User: What is the target, and where does the binder sit on it?

The target sequence is: MPATRSLPNGVEKYAESPLFAAGKVPESLQKSHSTKSGTYARLVVTAGQVQYFLVGESTRVATINVGDTFVILPMEKHFVQVTDDAEFYLEFCR

The starting antibody Fv is: VH: EVQLVESGGGLVQPGGSLRLSCAASGFTVSDYWMHWVRQAPGQGLEWVAYISIVYEYTSYADSVKGRFTISADTSKNTAYLQMNSLRAEDTAVYYCARDSNEDDPYASTGGMGYWGQGTLVTVSS VL: DIQMTQSPSSLSASVGDRVTITCRASQSISKFLAWYQQKPGKAPKLLIYSASSLQSGVPSRFSGSRSGTDFTLTISSLQPEDFATYYCQQPSRRNPQITFGQGTKVEIK

Folding the sequences together gives this model.
């Protein structure tokens, strides 16, 4: 069972990733990747759909649709799979 | 000391090509997003493109898509702007600029903290 | 696309005046609005990032604020070196476009 995913009190957005356009989601995000120590990320979908996986899991942890957000925990090893029309960005929080 | 030095500007005919270089010192280009911003004579600032090396991601203004390509060579610590199919409206001073981050090449705080002095591109018959 | 409308397009002021420049976004944007100063023949200089954060080395007479889609740059007591053109700049959340306002020229009265 995945842990409850929320930002701790006092954790605030300090930066962002690019808005990744449809068909241009970097390969690095679709392979094993992690956030650095002490940094949360909030995945925000603006078009299409993003699926979030923990490295070593047999099933996806979450499906994120337009209007949804998803919290990525510090140092969590993960990858994403996206629909052809997916657009999303990351909000970095600490 | 952070320094950005643009080069490669000049006079070129419409339909021609130029490659601009942005030589960086005092930092590693792969640690930051790098931008090109242009300014036509007597006009405001227009963003052209950026590259994030760690994301292997590039983005372009609509006015230059399909004609311009931003790239970087980490071994030379240099960003580039390849400009093809040049038009008179591309006449401008071209600045390179380093995006702001908090020691995180994946993240931007939304400003361009360091700028070069610019290189002039004139597209004229 | 998101349009950034600066006002005024120009203003005349005296040393010591309080100057306010407004940048309005056509849609809701993030707090990651930046303000730049540019003098003739020079590159722009970052003053404010994230709407209200002062860039290192920028005098404290410069400040930024946000109210909804309205962003404001304030110079509390204008100095001779502050006569310049000021630009706002935002990243777009609806597409990867970055947009500058058209500029505000601050001139000596």
């Amino acid at each position: 069972m995945p842990a409850t995913r929320s930002l701790p009190n006092g954790v605030e957005k300090y930066a962002e990733s690019p808005l990744f356009a449809a068909g241009k989601v970097p390969e690095s995000l679709q392979k094993s990747h992690s956030t650095k120590s002490g940094t949360y990320a909030r995945l925000v979908v603006t078009a299409g759909q993003v699926q979030y996986f923990l490295v070593g899991e047999s099933t996806r942890v979450a499906t994120i649709n337009v209007g949804d957000t998803f919290v990525i925990l510090p140092m969590e090893k993960h990858f994403v799979q996206v629909t052809d029309d997916a657009e999303f960005y990351l909000e970095f929080c600490r | 000391e952070v320094q950005l030095v643009e080069s490669g500007g000049g006079l070129v005919q419409p339909g021609g090509s130029l490659r601009l270089s942005c030589a960086a010192s005092g930092f590693t280009v792969s640690d930051y997003w790098m931008h090109w911003v242009r300014q036509a004579p007597g006009q405001g600032l227009e963003w052209v493109a950026y590259i994030s090396i760690v994301y292997e991601y590039t983005s372009y203004a609509d006015s230059v898509k399909g004609r311009f390509t931003i790239s970087a060579d980490t071994s030379k610590n240099t960003a580039y702007l390849q400009m093809n199919s040049l038009r008179a409206e591309d006449t401008a001073v071209y600045y390179c600029a380093r995006d702001s981050n908090e020691d995180d090449p994946y993240a931007s705080t939304g400003g361009m903290g360091y700028w070069g002095q610019g290189t002039l591109v004139t597209v004229s018959s | 696309d998101i349009q950034m409308t600066q006002s005024p397009s120009s203003l005349s002021a005296s040393v010591g005046d309080r100057v306010t420049i407004t940048c309005r976004a056509s849609q809701s944007i993030s707090k990651f609005l930046a303000w730049y100063q540019q003098k003739p023949g020079k590159a722009p200089k970052l003053l404010i990032y994230s709407a209200s954060s002062l860039q290192s080395g920028v005098p404290s007479r410069f400040s930024g604020s946000r109210s909804g889609t309205d962003f404001t740059l304030t110079i509390s007591s204008l100095q001779p070196e502050d006569f310049a053109t000021y630009y706002c700049q935002q990243p777009s959340r609806r597409n990867p476009q970055i947009t500058f306002g058209q500029g505000t020229k601050v001139e000596i009265k």

Model: The target is a DUF1971 domain-containing protein from an uncultured Tateyamaria species. The site spans a strand from Glu12 to Glu16, a loop from Ser17 to Phe20, Pro26 and the helix after it, loop residues His33 and Lys36, and strand residues between Tyr89 and Arg94.

H: and L: mark the binder's heavy and light chains, and unprefixed residues are the target's. Numbering is sequential along each chain, not an antibody scheme. Every structure and binding outcome here comes from computation, not experiment.

User: Does the H:Tyr55Trp variant outperform the starting design at binding?

Model: Yes, it is predicted to outperform it. In CDR-H2, the tyrosine packs against Ser17, Pro18, Phe20, Pro26 and Leu29. Tryptophan keeps these contacts and also reaches His33 and Leu90, so its larger ring probably fills this mostly nonpolar patch better. Elsewhere, L:Arg94 gains a salt bridge with Glu91. This variant becomes the template, the best design so far, on which new substitutions are made.

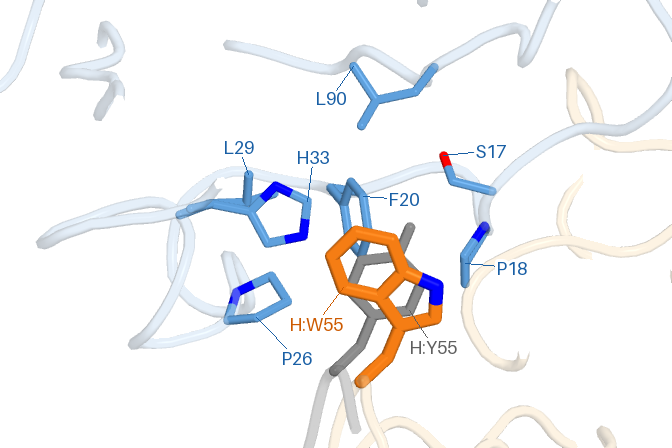
H:Tyr55Trp among Ser17, Pro18, Phe20, Pro26, Leu29, His33 and Leu90, with the old side chain gray, the new one orange and target residues blue. In every panel, a dashed line is a polar contact in that particular model; the description keeps to bonds found in a majority of the models.

User: Should the H:Tyr57Ser variant bind worse than the template?

Model: Yes, it is expected to bind worse. This CDR-H2 tyrosine lies against Pro18 and Phe20 and hydrogen-bonds to the Leu19 backbone. Serine retains only Pro18, apparently because it is too short to carry a hydroxyl that far. L:Arg94 also loses its bonds to Tyr89 and Glu91. The tyrosine stays.

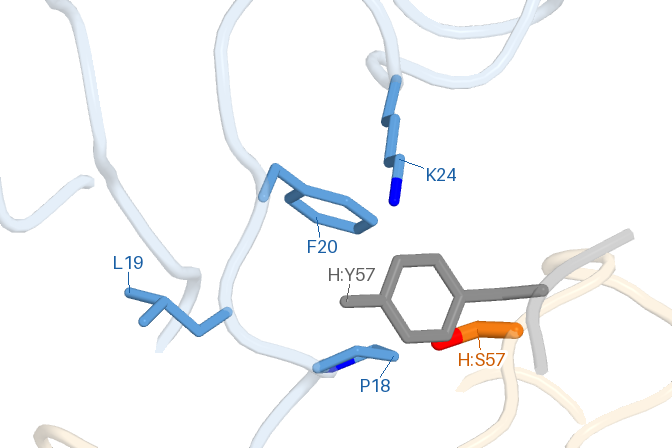
H:Tyr57Ser near Pro18, Leu19, Phe20 and Lys24.

User: What verdict would you give H:Glu102Tyr?

Model: Neutral; predicted binding is flat. The CDR-H3 glutamate only grazes the target's Arg94 in this template, while tyrosine packs against Tyr14. Meanwhile, L:Arg94 loses contact with Tyr89. The gains and losses may cancel, and the substitution is not kept.

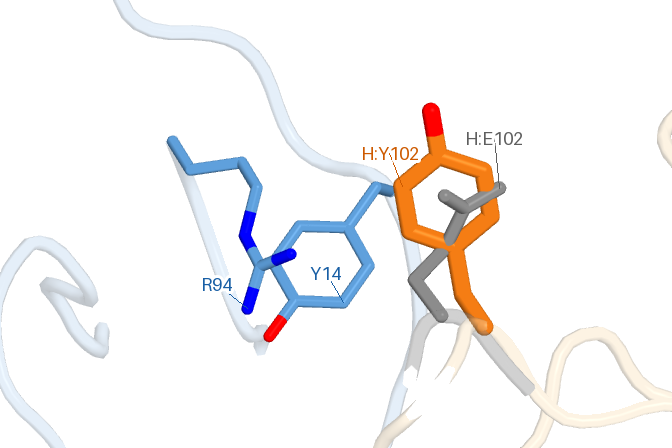
H:Glu102Tyr with Tyr14 and Arg94.

User: Is the L:Ser30Asp variant worse at binding than the template?

Model: No, they are predicted to be comparable. The CDR-L1 serine makes little contact with Lys13 and Glu16. Aspartate forms a salt bridge with Lys13 but also sits near the negative charges of Glu16 and Glu91, and L:Arg94 loses its bridge to Glu91. On this patch of mixed charge, repulsion plausibly offsets attraction. The template is unchanged.

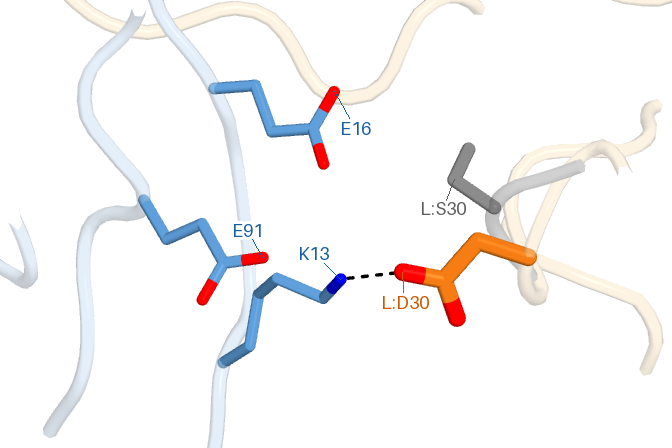
L:Ser30Asp beside Lys13, Glu16 and Glu91.

User: What outcome would you anticipate from H:Tyr57Leu together with H:Ser108Asp?

Model: A large decline in predicted binding. Leucine touches Pro18 but loses Phe20 and cannot hydrogen-bond to Leu19 through its side chain. In CDR-H3, aspartate preserves the serine's backbone hydrogen bond to Glu16, though it brings an acid close to an acid. Either substitution could contribute, and their shares cannot be separated. Neither is kept.

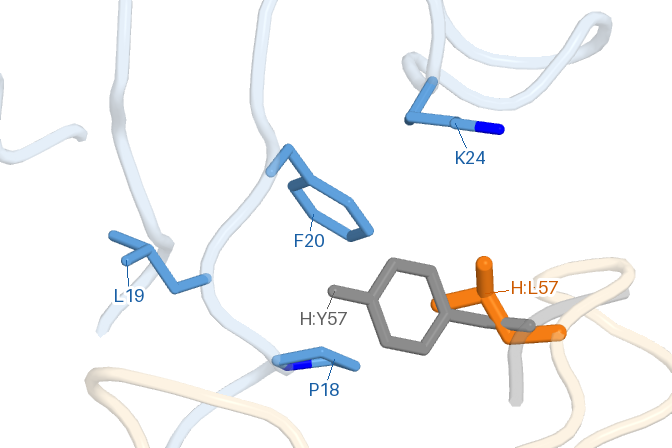
H:Tyr57Leu near Pro18, Leu19, Phe20 and Lys24.

User: Would H:Trp33Lys be a step backward for this binder?

Model: Yes, predicted binding worsens sharply. The CDR-H1 tryptophan rests on Ser17 and Pro18, whereas lysine finds no stable contact. H:Trp55 also loses Pro26, and H:Tyr57 loses its bond to Leu19. A flexible, charged chain seems a poor replacement for a flat ring against proline, and it may unsettle the neighbouring aromatics. The template stands.

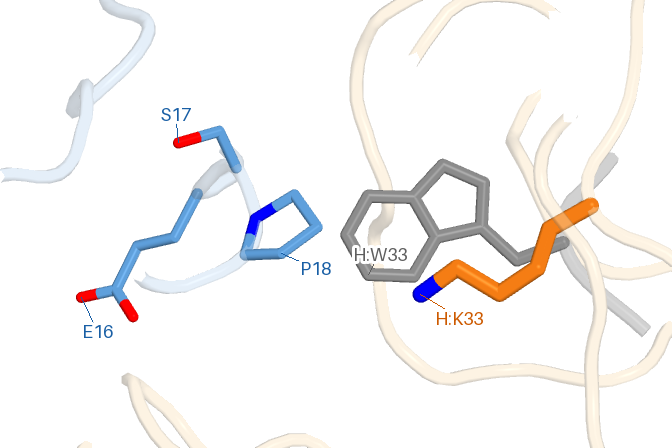
H:Trp33Lys next to Glu16, Ser17 and Pro18.

User: Does the H:Tyr57Thr variant outperform the template?

Model: No, it is predicted to underperform. Like serine, threonine keeps Pro18 but gives up Phe20 and the Leu19 hydrogen bond. H:Glu56 gains a bond to the Glu27 backbone, while L:Arg94 loses Tyr89. A hydroxyl on a short side chain again appears insufficient, so the tyrosine remains.

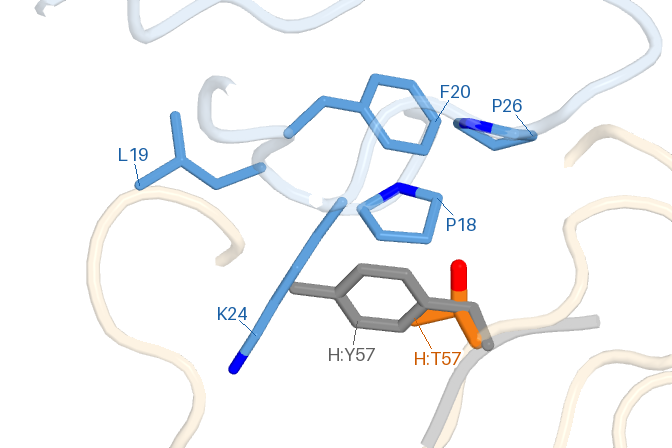
H:Tyr57Thr with Pro18, Leu19, Phe20, Lys24 and Pro26.

User: Should a variant with both H:Tyr57Ile and L:Phe32Trp bind worse than the template?

Model: Yes, worse, according to the prediction. Isoleucine holds on to Pro18 and Phe20 but lacks the bond to Leu19. In CDR-L1, tryptophan covers Lys13 through Glu16 as phenylalanine does, and adds a hydrogen bond to Glu16. Every replacement for H:Tyr57 so far loses the Leu19 bond, which makes that loss a plausible cause, but the tryptophan's own effect is unknown. Both are dropped.

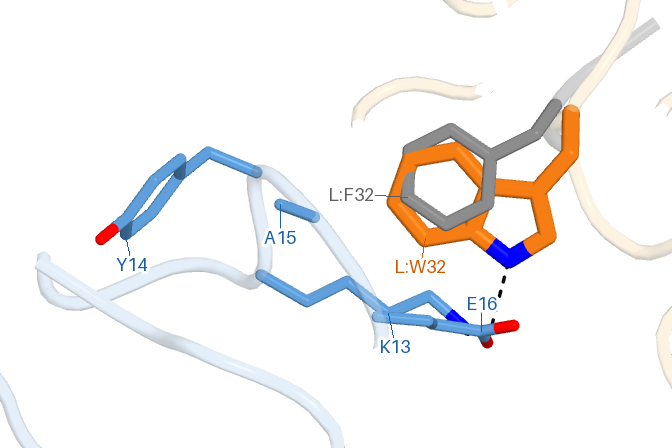
L:Phe32Trp along Lys13, Tyr14, Ala15 and Glu16.

User: What is your verdict on H:Trp33Tyr?

Model: Favourable; predicted binding goes up. Tyrosine keeps the packing on Pro18 and lets go of Ser17. L:Arg94 loses its salt bridge with Glu91, but also moves away from the like charge of Lys13. These contacts do not clearly explain the gain; the smaller ring may simply fit better. This variant, carrying H:Tyr33 and H:Trp55, is the new template.

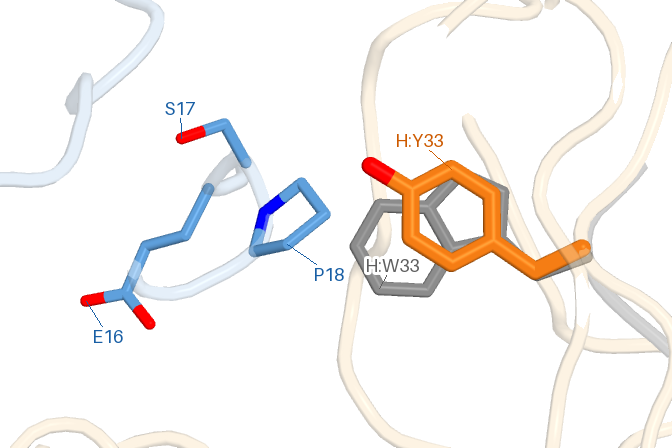
H:Trp33Tyr beside Glu16, Ser17 and Pro18.

User: Is the H:Tyr33Arg variant worse at binding than this template?

Model: Yes, it is modelled as worse. Where tyrosine packs on Pro18, arginine only brushes Glu16, Ser17 and Pro18, forming no salt bridge. H:Glu102 also loses Tyr14 and its bridge to the target's Arg94. Together with the lysine result, this suggests that the position prefers an aromatic ring to a long positive side chain. H:Tyr33 stays.

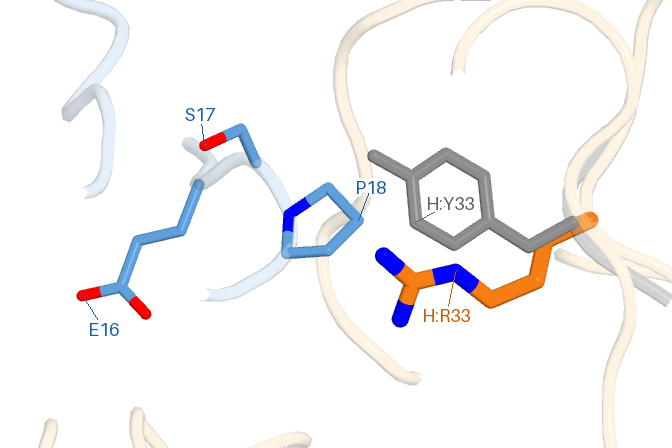
H:Tyr33Arg near Glu16, Ser17 and Pro18.

User: What would you anticipate from L:Arg93Lys?

Model: Essentially no change in predicted binding. In the template, this CDR-L3 arginine packs against Glu16, while lysine makes only glancing contact from Glu16 to Leu19. The positive charge is preserved, and the lost packing seems to matter little. The template keeps arginine.

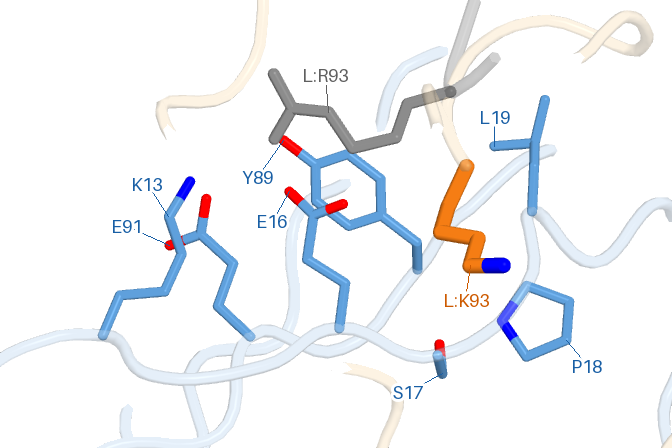
L:Arg93Lys with Lys13, Glu16, Ser17, Pro18, Leu19, Tyr89 and Glu91.

User: Would H:Asp104Met be a step backward?

Model: Yes, predicted binding falls a long way. The CDR-H3 aspartate sits at the edge of contact with Tyr14, Lys36 and Phe92, and methionine makes no lasting contact. Its neighbours shift: H:Asp103 engages Tyr14 and Lys36, while H:Glu102 loses its salt bridge with the target's Arg94. The aspartate's slight contacts do not explain so large a drop, though it may help shape the loop or complement the nearby positive charges. It is retained.

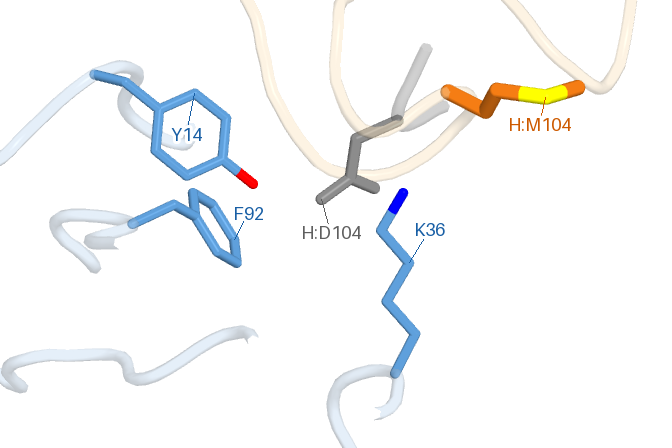
H:Asp104Met near Tyr14, Lys36 and Phe92.

User: Does the L:Phe32Tyr variant outperform the template?

Model: No, they are expected to perform alike. Phenylalanine lies along the strand from Lys13 to Glu16, whereas tyrosine packs only on Lys13, and L:Lys31 loses its hydrogen bond to the Lys13 backbone. The contacts do not show why these losses are tolerated. Phenylalanine stays.

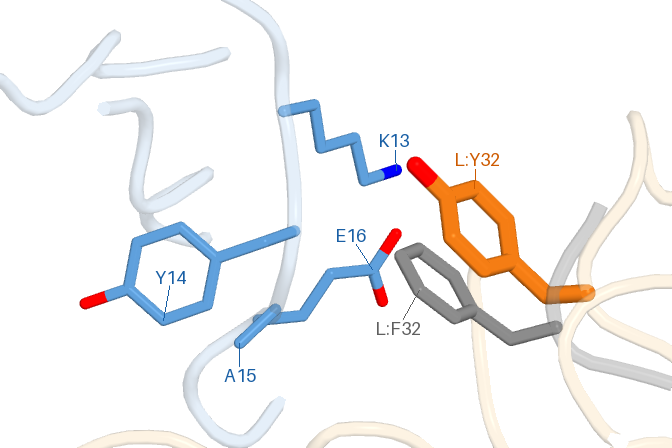
L:Phe32Tyr beside Lys13, Tyr14, Ala15 and Glu16.

User: Should combining H:Trp55Thr with H:Asp104Leu give worse binding than the template?

Model: Yes, predicted binding is far worse. The variant has no reliably modelled position on the target, so its contacts cannot be read. Threonine is probably too small to cover the tryptophan's patch around Phe20, Pro26 and Leu29. Leucine removes the same aspartate whose replacement by methionine is already costly. Neither can be singled out, and both are discarded.

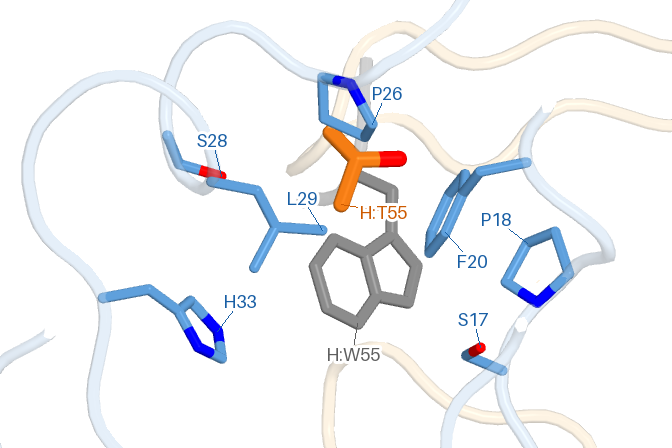
H:Trp55Thr, with the variant laid onto the earlier design's pose, among Ser17, Pro18, Phe20, Pro26, Ser28, Leu29 and His33.

User: What verdict would you give L:Ser30Tyr together with L:Arg93Lys?

Model: Favourable; computed binding rises. The serine hardly reaches Glu16, whereas tyrosine packs against Lys13, probably using its long nonpolar stem. At L:93, packing moves from Glu16 to Pro18. H:Trp55 gains Phe92, H:Ala107 gains Tyr14, and H:Glu56 bonds to the Glu27 backbone, although the hydrogen bonds from H:Ser108 to Glu16 and L:Lys31 to Lys13 disappear.

Because L:Arg93Lys alone is neutral on this template, the gain likely comes from the tyrosine or from the pair working together. Both substitutions are carried forward.

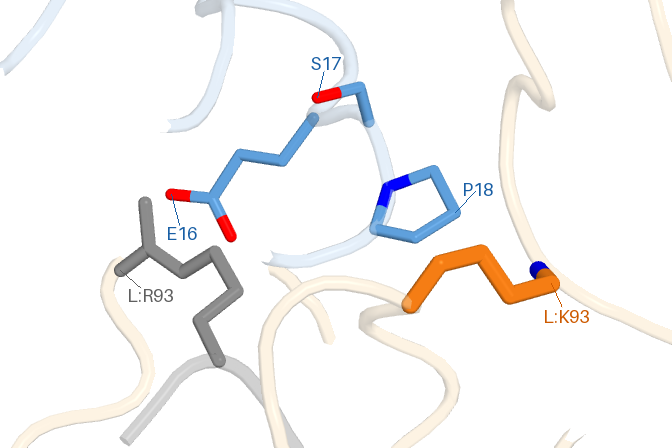
L:Arg93Lys, with the old binder laid onto the new pose, near Glu16, Ser17 and Pro18.

User: Which design is best overall?

Model: That last variant, which carries H:Trp33Tyr, H:Tyr55Trp, L:Ser30Tyr and L:Arg93Lys. It is predicted to bind far better than the starting design, and its interface is modelled with confidence.

Its sequence is: VH: EVQLVESGGGLVQPGGSLRLSCAASGFTVSDYYMHWVRQAPGQGLEWVAYISIVWEYTSYADSVKGRFTISADTSKNTAYLQMNSLRAEDTAVYYCARDSNEDDPYASTGGMGYWGQGTLVTVSS VL: DIQMTQSPSSLSASVGDRVTITCRASQSIYKFLAWYQQKPGKAPKLLIYSASSLQSGVPSRFSGSRSGTDFTLTISSLQPEDFATYYCQQPSKRNPQITFGQGTKVEIK

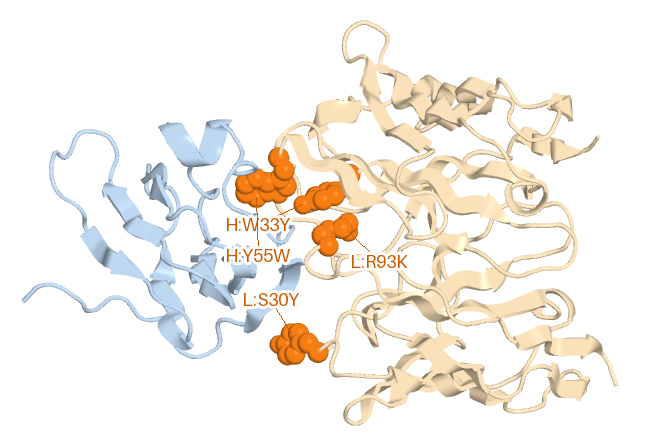
The whole final complex, with the target pale blue, the binder pale orange and side chains that differ from the start as orange spheres.

User: What does this target want from a binder?

Model: The predictions favour aromatic side chains around the Ser17 to Phe20 loop. H:55 suits tryptophan, whose broad ring extends to Pro26, Leu29, Leu90 and Phe92. H:57 suits tyrosine, which combines packing on Pro18 and Phe20 with a hydrogen bond to the Leu19 backbone. H:33 does best with tyrosine, although it has no clear target contact in the final model.

Along the Lys13 to Glu16 strand, they favour phenylalanine at L:32, with tyrosine tolerated, and tyrosine at L:30 paired with lysine at L:93. In the final model, L:Arg94 forms a salt bridge with Glu16, H:Glu102 forms one with the target's Arg94, and H:Asp104 lies against Lys36. That aspartate is worth preserving, while H:102 appears more forgiving.

The predictions argue against small or aliphatic residues at H:57, long positive side chains at H:33 and hydrophobic replacements at H:104. An added acid at L:30 brings no predicted benefit, probably because the attraction to Lys13 comes with repulsion from Glu16 and Glu91.